# Antibody Fv variants against a poly(3-hydroxyalkanoate) depolymerase

The target is poly(3-hydroxyalkanoate) depolymerase from Bacillales, possibly a single domain of it: MNRQEITAVIIKNLYEIVPELEGRELRPEDRLSDLGLNSIDRADLISMVMEDLSLLQNQRSQFVGMSSIGELADGFLGKL

The starting Fv, numbered sequentially along each chain: VH: QVQLVQSGAEVKKPGASVKVSCKASGYTFNDFAINWMRQAPGQGLEWMGWIITSLGVPKYADKFQGRVTFTLDTSISTAYMELSRLRSDDTAVYYCARPLEGSAAYAYWGQGTLVTVSS VL: DVVMTQSPLSLPVTLGQPASISCRSSQSLVSTNLINRLHWYLQKPGQSPQLLIYKASNRASGVPDRFSGSGSGTDFTLKISRVEAEDVGVYYCMQTLGRNKTFGQGTKLEIK

All structures and outcomes described here are computational predictions, and none has been confirmed by experiment.

## Light I35N

The light I35N variant, mutated in CDR-L1, is predicted to bind worse than the starting sequence, which remains the parent. The isoleucine only grazes target E20, and the asparagine variant cannot be placed reliably on the target. So marginal a contact does not explain the loss.

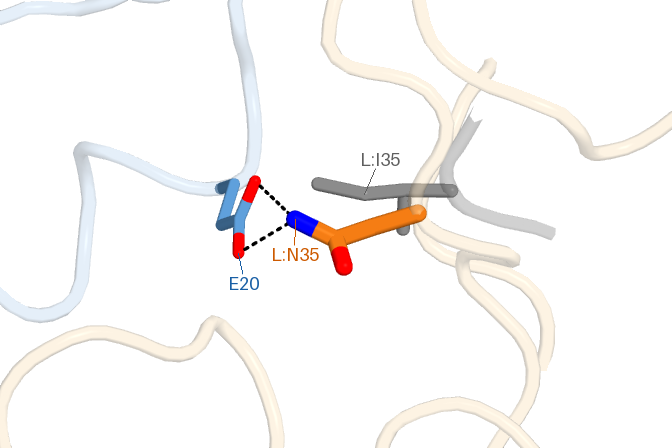
Light I35N beside target E20, with the old side chain in gray, the new one in orange and the target in blue. These views use one predicted model apiece and draw its polar contacts as dashes; the description keeps to bonds found in a majority of the models.

## Heavy L100T

Heavy L100T, in CDR-H3, leaves the prediction essentially unchanged and is not adopted. Leucine and threonine both merely brush target G23, which suggests that neither side chain contributes much to the interface.

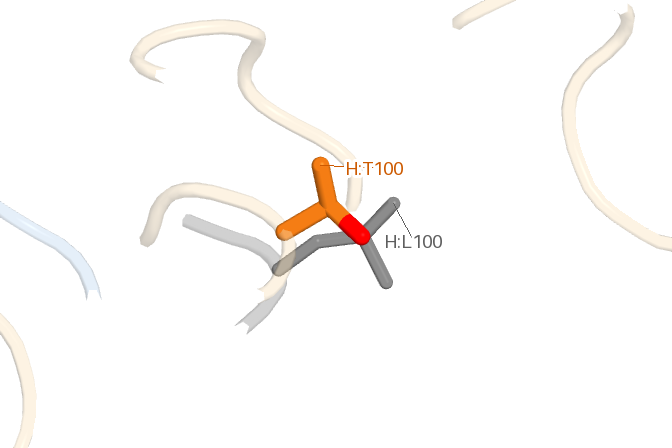
Heavy L100T, with no target residue near enough to be drawn.

## Heavy I52N and light T96W

Combining heavy I52N in CDR-H2 with light T96W in CDR-L3 puts the variant far behind in the prediction. In the parent sequence, heavy I52 rests against the helical target residues I11, K12 and Y15, while light T96 scarcely reaches target P19. The variant has no dependable binding orientation. A polar amide may suit that nonpolar contact poorly, or the tryptophan may be too large, but the effects cannot be separated. Both mutations are dropped.

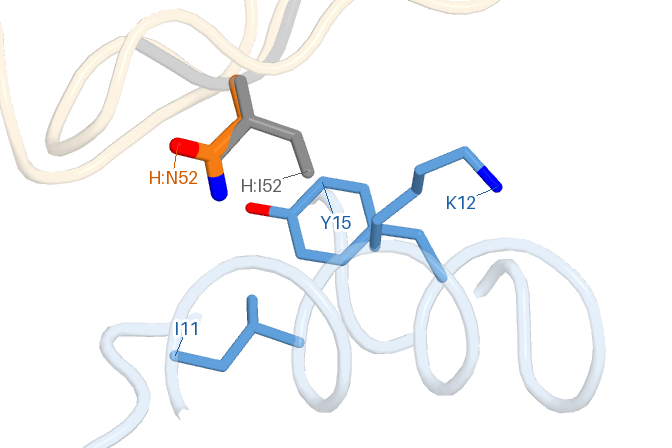
Heavy I52N with target I11, K12 and Y15, the variant superimposed on the parent's pose.

## Heavy L55F and light R37Y

Predicted binding is worse with heavy L55F in CDR-H2 and light R37Y in CDR-L1, so the parent sequence stands. Heavy L55 originally contacts target A8 and I11, and light R37 lies against target P19 and E20, forming a salt bridge with the latter. Tyrosine cannot supply that charge, and phenylalanine adds bulk beside the helix. Either could matter, but the variant's placement is too uncertain to show new contacts.

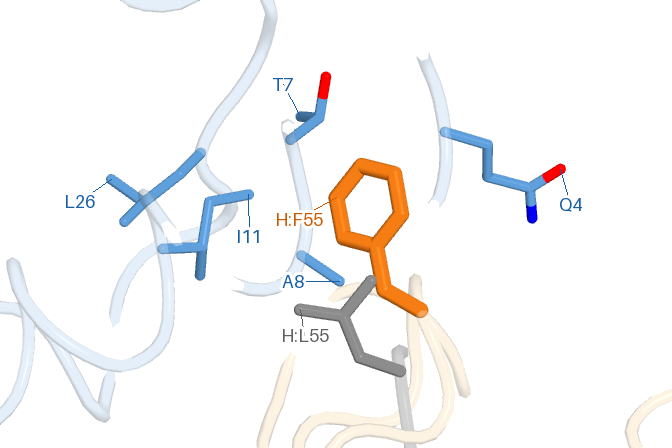
Heavy L55F among target Q4, T7, A8, I11 and L26.

## Heavy A104G

Heavy A104G, in CDR-H3, comes out far behind in the prediction and is discarded. The alanine sits against target P19, whereas the glycine variant yields no trustworthy complex. Removing the methyl group probably costs a close fit against the proline ring and may also loosen the loop.

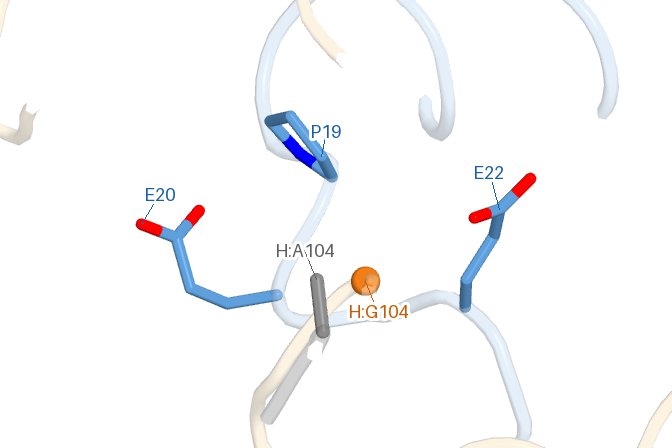
Heavy A104G near target P19, E20 and E22.

## Heavy D31K

The CDR-H1 mutation heavy D31K is predicted to bind better. The aspartate holds a negative charge close to E25, in a target loop, while the lysine lies against that glutamate. No salt bridge is modelled, so relief of repulsion and added packing are the likely reasons. Heavy K31 enters the parent sequence.

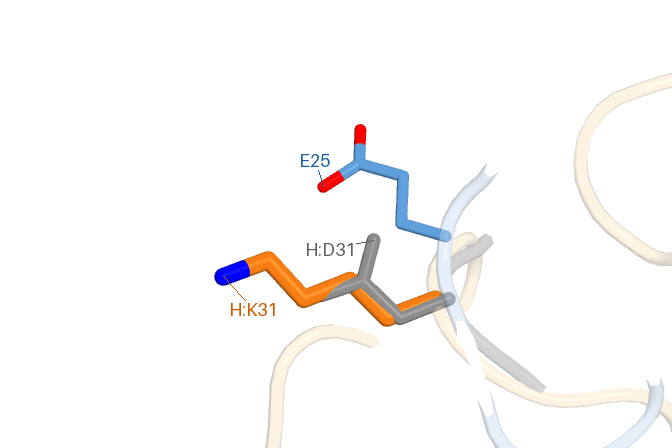
Heavy D31K beside target E25.

## Heavy I52V and heavy Y106F

With heavy I52V in CDR-H2 and heavy Y106F in CDR-H3, predicted binding is far worse, and neither is kept. Valine shortens the side chain that meets target I11, K12 and Y15, and phenylalanine removes the hydroxyl from a residue at the fringe of target E22. Although both changes are conservative, the variant has no well-defined position on the target, and the loss cannot be assigned to either one.

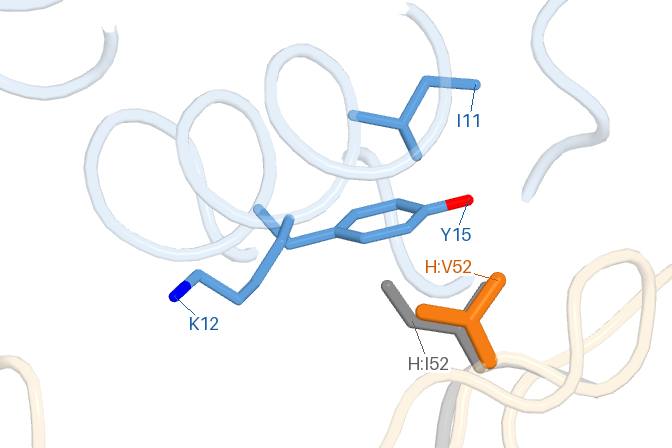
Heavy I52V facing target I11, K12 and Y15.

## Heavy N35D

Heavy N35D, in CDR-H1, falls far behind the parent sequence in the prediction. The asparagine, which is retained, forms a hydrogen bond with target E22. The mutant complex is uncertain, but aspartate would replace a hydrogen bond donor with a negative charge, plausibly turning attraction to the glutamate into repulsion.

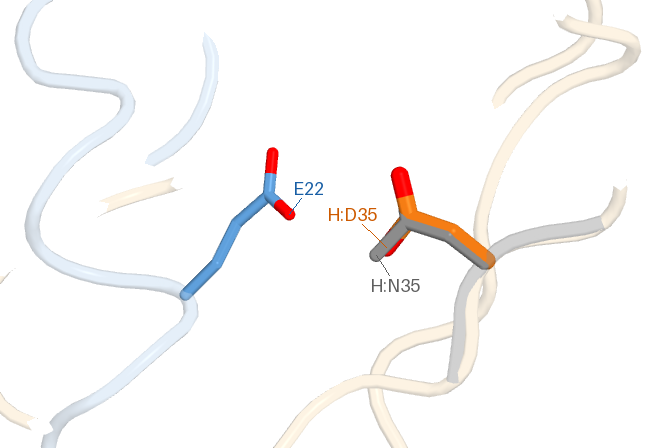
Heavy N35D and target E22, the variant superimposed on the parent's pose.

## Heavy W50Y

Heavy W50Y, in CDR-H2, comes out ahead in the prediction and is carried forward. Tryptophan contacts target Y15, and tyrosine preserves this contact while also meeting target E22. A smaller ring with a polar tip may be better suited to a site bordered by both an aromatic and an acidic residue.

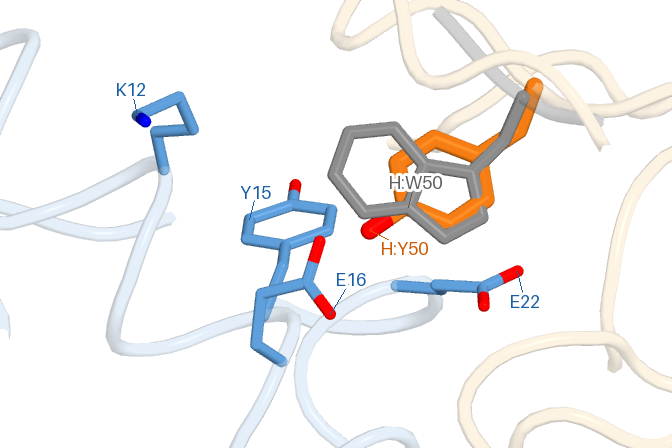
Heavy W50Y with target K12, Y15, E16 and E22.

## Heavy I52F

The heavy I52F variant is predicted to bind far worse. In the current parent sequence, this CDR-H2 isoleucine rests on target Y15. Phenylalanine reaches target I11 as well, but heavy L55 loses its contact with I11, and heavy K59 no longer lies against target E16. The larger ring seems to be accommodated at its neighbors' expense, and isoleucine stays.

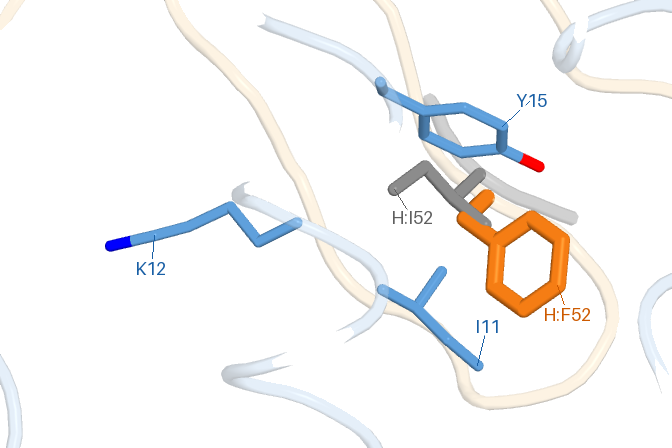
Heavy I52F against target I11, K12 and Y15.

## Heavy S103Q and light K101F

Together, heavy S103Q in CDR-H3 and light K101F in CDR-L3 come out far behind in the prediction. The serine lightly touches target E20, E22 and G23, and the glutamine is similarly peripheral at G23, R24 and E25. Light K101 gives up its salt bridge with target E22, leaving phenylalanine against E22 and G23, and the antibody adopts a different pose. The lost charge pair is a plausible cause, though it is not tested alone. The parent sequence is unchanged.

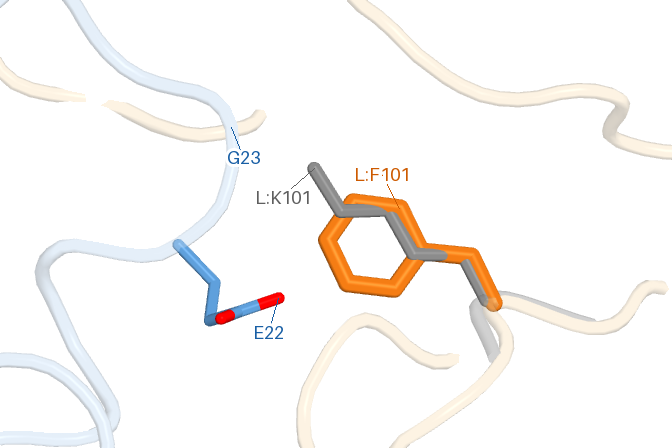
Light K101F with target E22 and G23, the parent antibody superimposed on the new pose.

## Heavy I52L and light N33Q

A variant carrying heavy I52L in CDR-H2 and light N33Q in CDR-L1 is predicted to bind worse and is set aside. Leucine maintains the contact with target Y15. Glutamine keeps the hydrogen bond to the backbone of target G36, packs against that residue and adds a bond to target D41, but neighboring light T32 loses its bond to target N38. That loss, or the altered branching at heavy 52, may outweigh the gains.

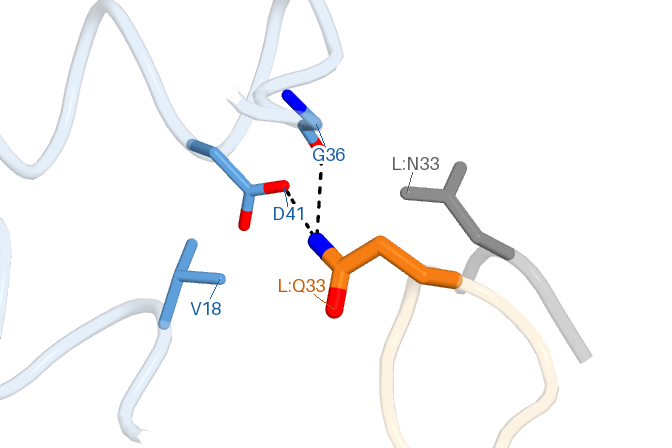
Light N33Q near target V18, G36 and D41.

## Heavy S103T and light T96Y

Predicted binding is better with heavy S103T in CDR-H3 and light T96Y in CDR-L3, and both join the parent sequence. The original residues make only glancing contacts. Heavy T103 now forms a backbone-to-backbone hydrogen bond with target G23, while light Y96 covers target P19 and E20 and hydrogen bonds to E20. Light N33 also gains a bond to target N38. Threonine may steady the loop and tyrosine may fill unused space, but their separate contributions are unknown.

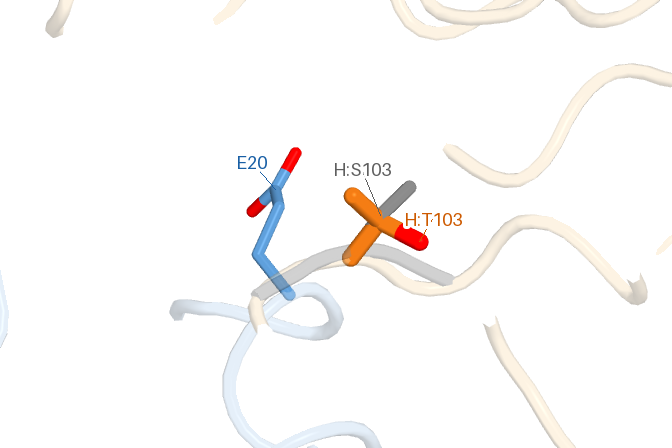
Heavy S103T beside target E20.

## Heavy Y50D and light K101R

Heavy Y50D in CDR-H2, paired with light K101R in CDR-L3, comes out behind in the prediction, and the pair is not adopted. Arginine preserves the salt bridge with target E22, and light R99 gains a contact with target E16. The aspartate, however, loses the tyrosine's packing against target Y15 and E22 and brings a like charge close to E22, making it the more probable cause.

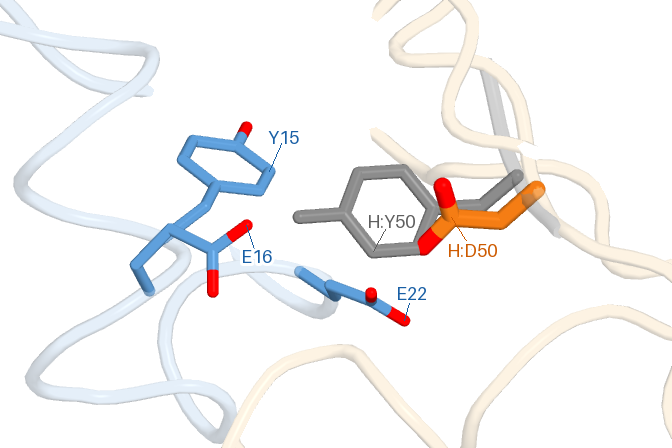
Heavy Y50D with target Y15, E16 and E22.

## Heavy L55N and light K101R

Heavy L55N in CDR-H2, paired with light K101R in CDR-L3, comes out ahead in the prediction, giving a new parent sequence. Asparagine keeps the leucine's contact with target A8 but not I11, heavy I52 gains a contact with target K12, and arginine again pairs with target E22. Neither mutation can be credited alone, although the tolerance of arginine here supports the view that heavy Y50D caused the preceding loss.

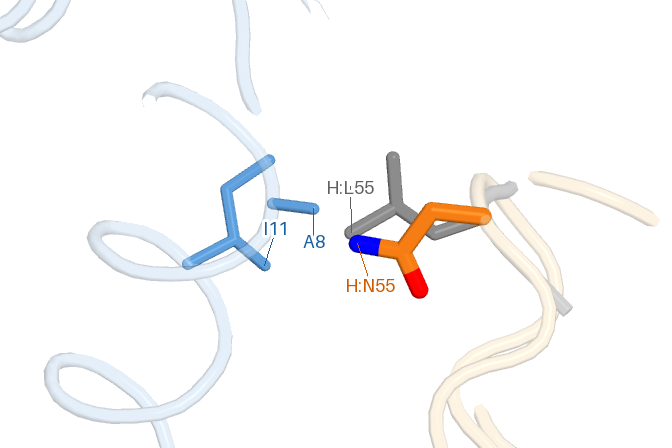
Heavy L55N beside target A8 and I11.

## Heavy I52W

With heavy I52W in CDR-H2, the antibody is predicted to bind far worse, so isoleucine is retained. Tryptophan contacts and hydrogen bonds to target Y15 but gives up target I11 and K12, and heavy N55 loses target A8. As with phenylalanine, a large ring appears to disturb the fit of the loop against the helix.

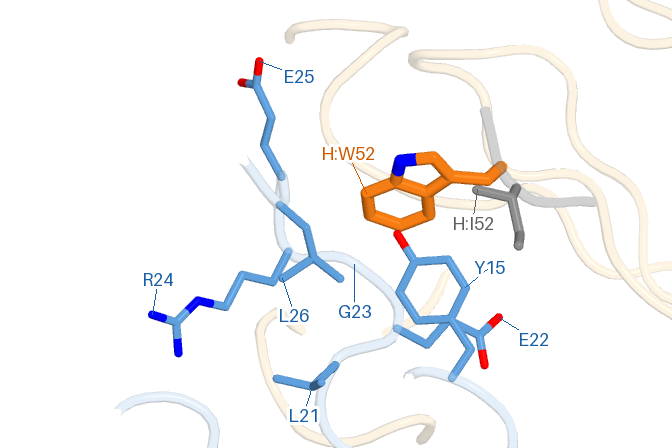
Heavy I52W with target Y15 and the stretch from L21 to L26.

## The resulting design and what the predictions favor

The best design combines heavy D31K, W50Y, L55N and S103T with light T96Y and K101R. It is predicted to bind far better than the starting Fv, with a confidently modelled interface.

Its sequence is: VH: QVQLVQSGAEVKKPGASVKVSCKASGYTFNKFAINWMRQAPGQGLEWMGYIITSNGVPKYADKFQGRVTFTLDTSISTAYMELSRLRSDDTAVYYCARPLEGTAAYAYWGQGTLVTVSS VL: DVVMTQSPLSLPVTLGQPASISCRSSQSLVSTNLINRLHWYLQKPGQSPQLLIYKASNRASGVPDRFSGSGSGTDFTLKISRVEAEDVGVYYCMQYLGRNRTFGQGTKLEIK

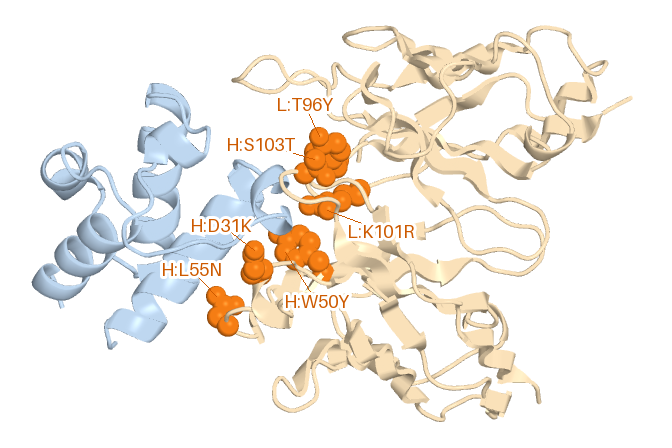
The whole final complex, with the target in pale blue, the antibody in pale orange and the side chains that differ from the start as orange spheres.

The predictions favor positive charges and hydrogen bond donors around the target's glutamates. Target E22 is central, engaged by heavy N35, the backbone of heavy A33 and a basic residue at light 101. Light R37 and Y96 meet target E20, heavy K59 pairs with target E16, and lysine at heavy 31 suits target E25. Aspartate is disfavored at heavy 31 and 35, and probably at heavy 50.

Close packing is also favored, with tyrosine at heavy 50 against target Y15, alanine rather than glycine at heavy 104 against target P19, and isoleucine at heavy 52 against target I11, K12 and Y15. Every variant replacing that isoleucine falls behind, although only the aromatic replacements are tested alone, making them the clearest ones to avoid. The modelled interface is completed by backbone hydrogen bonds from heavy G102 and T103 to target G23, and by small polar side chains at light 32 and 33 that reach target G36, N38 and D41.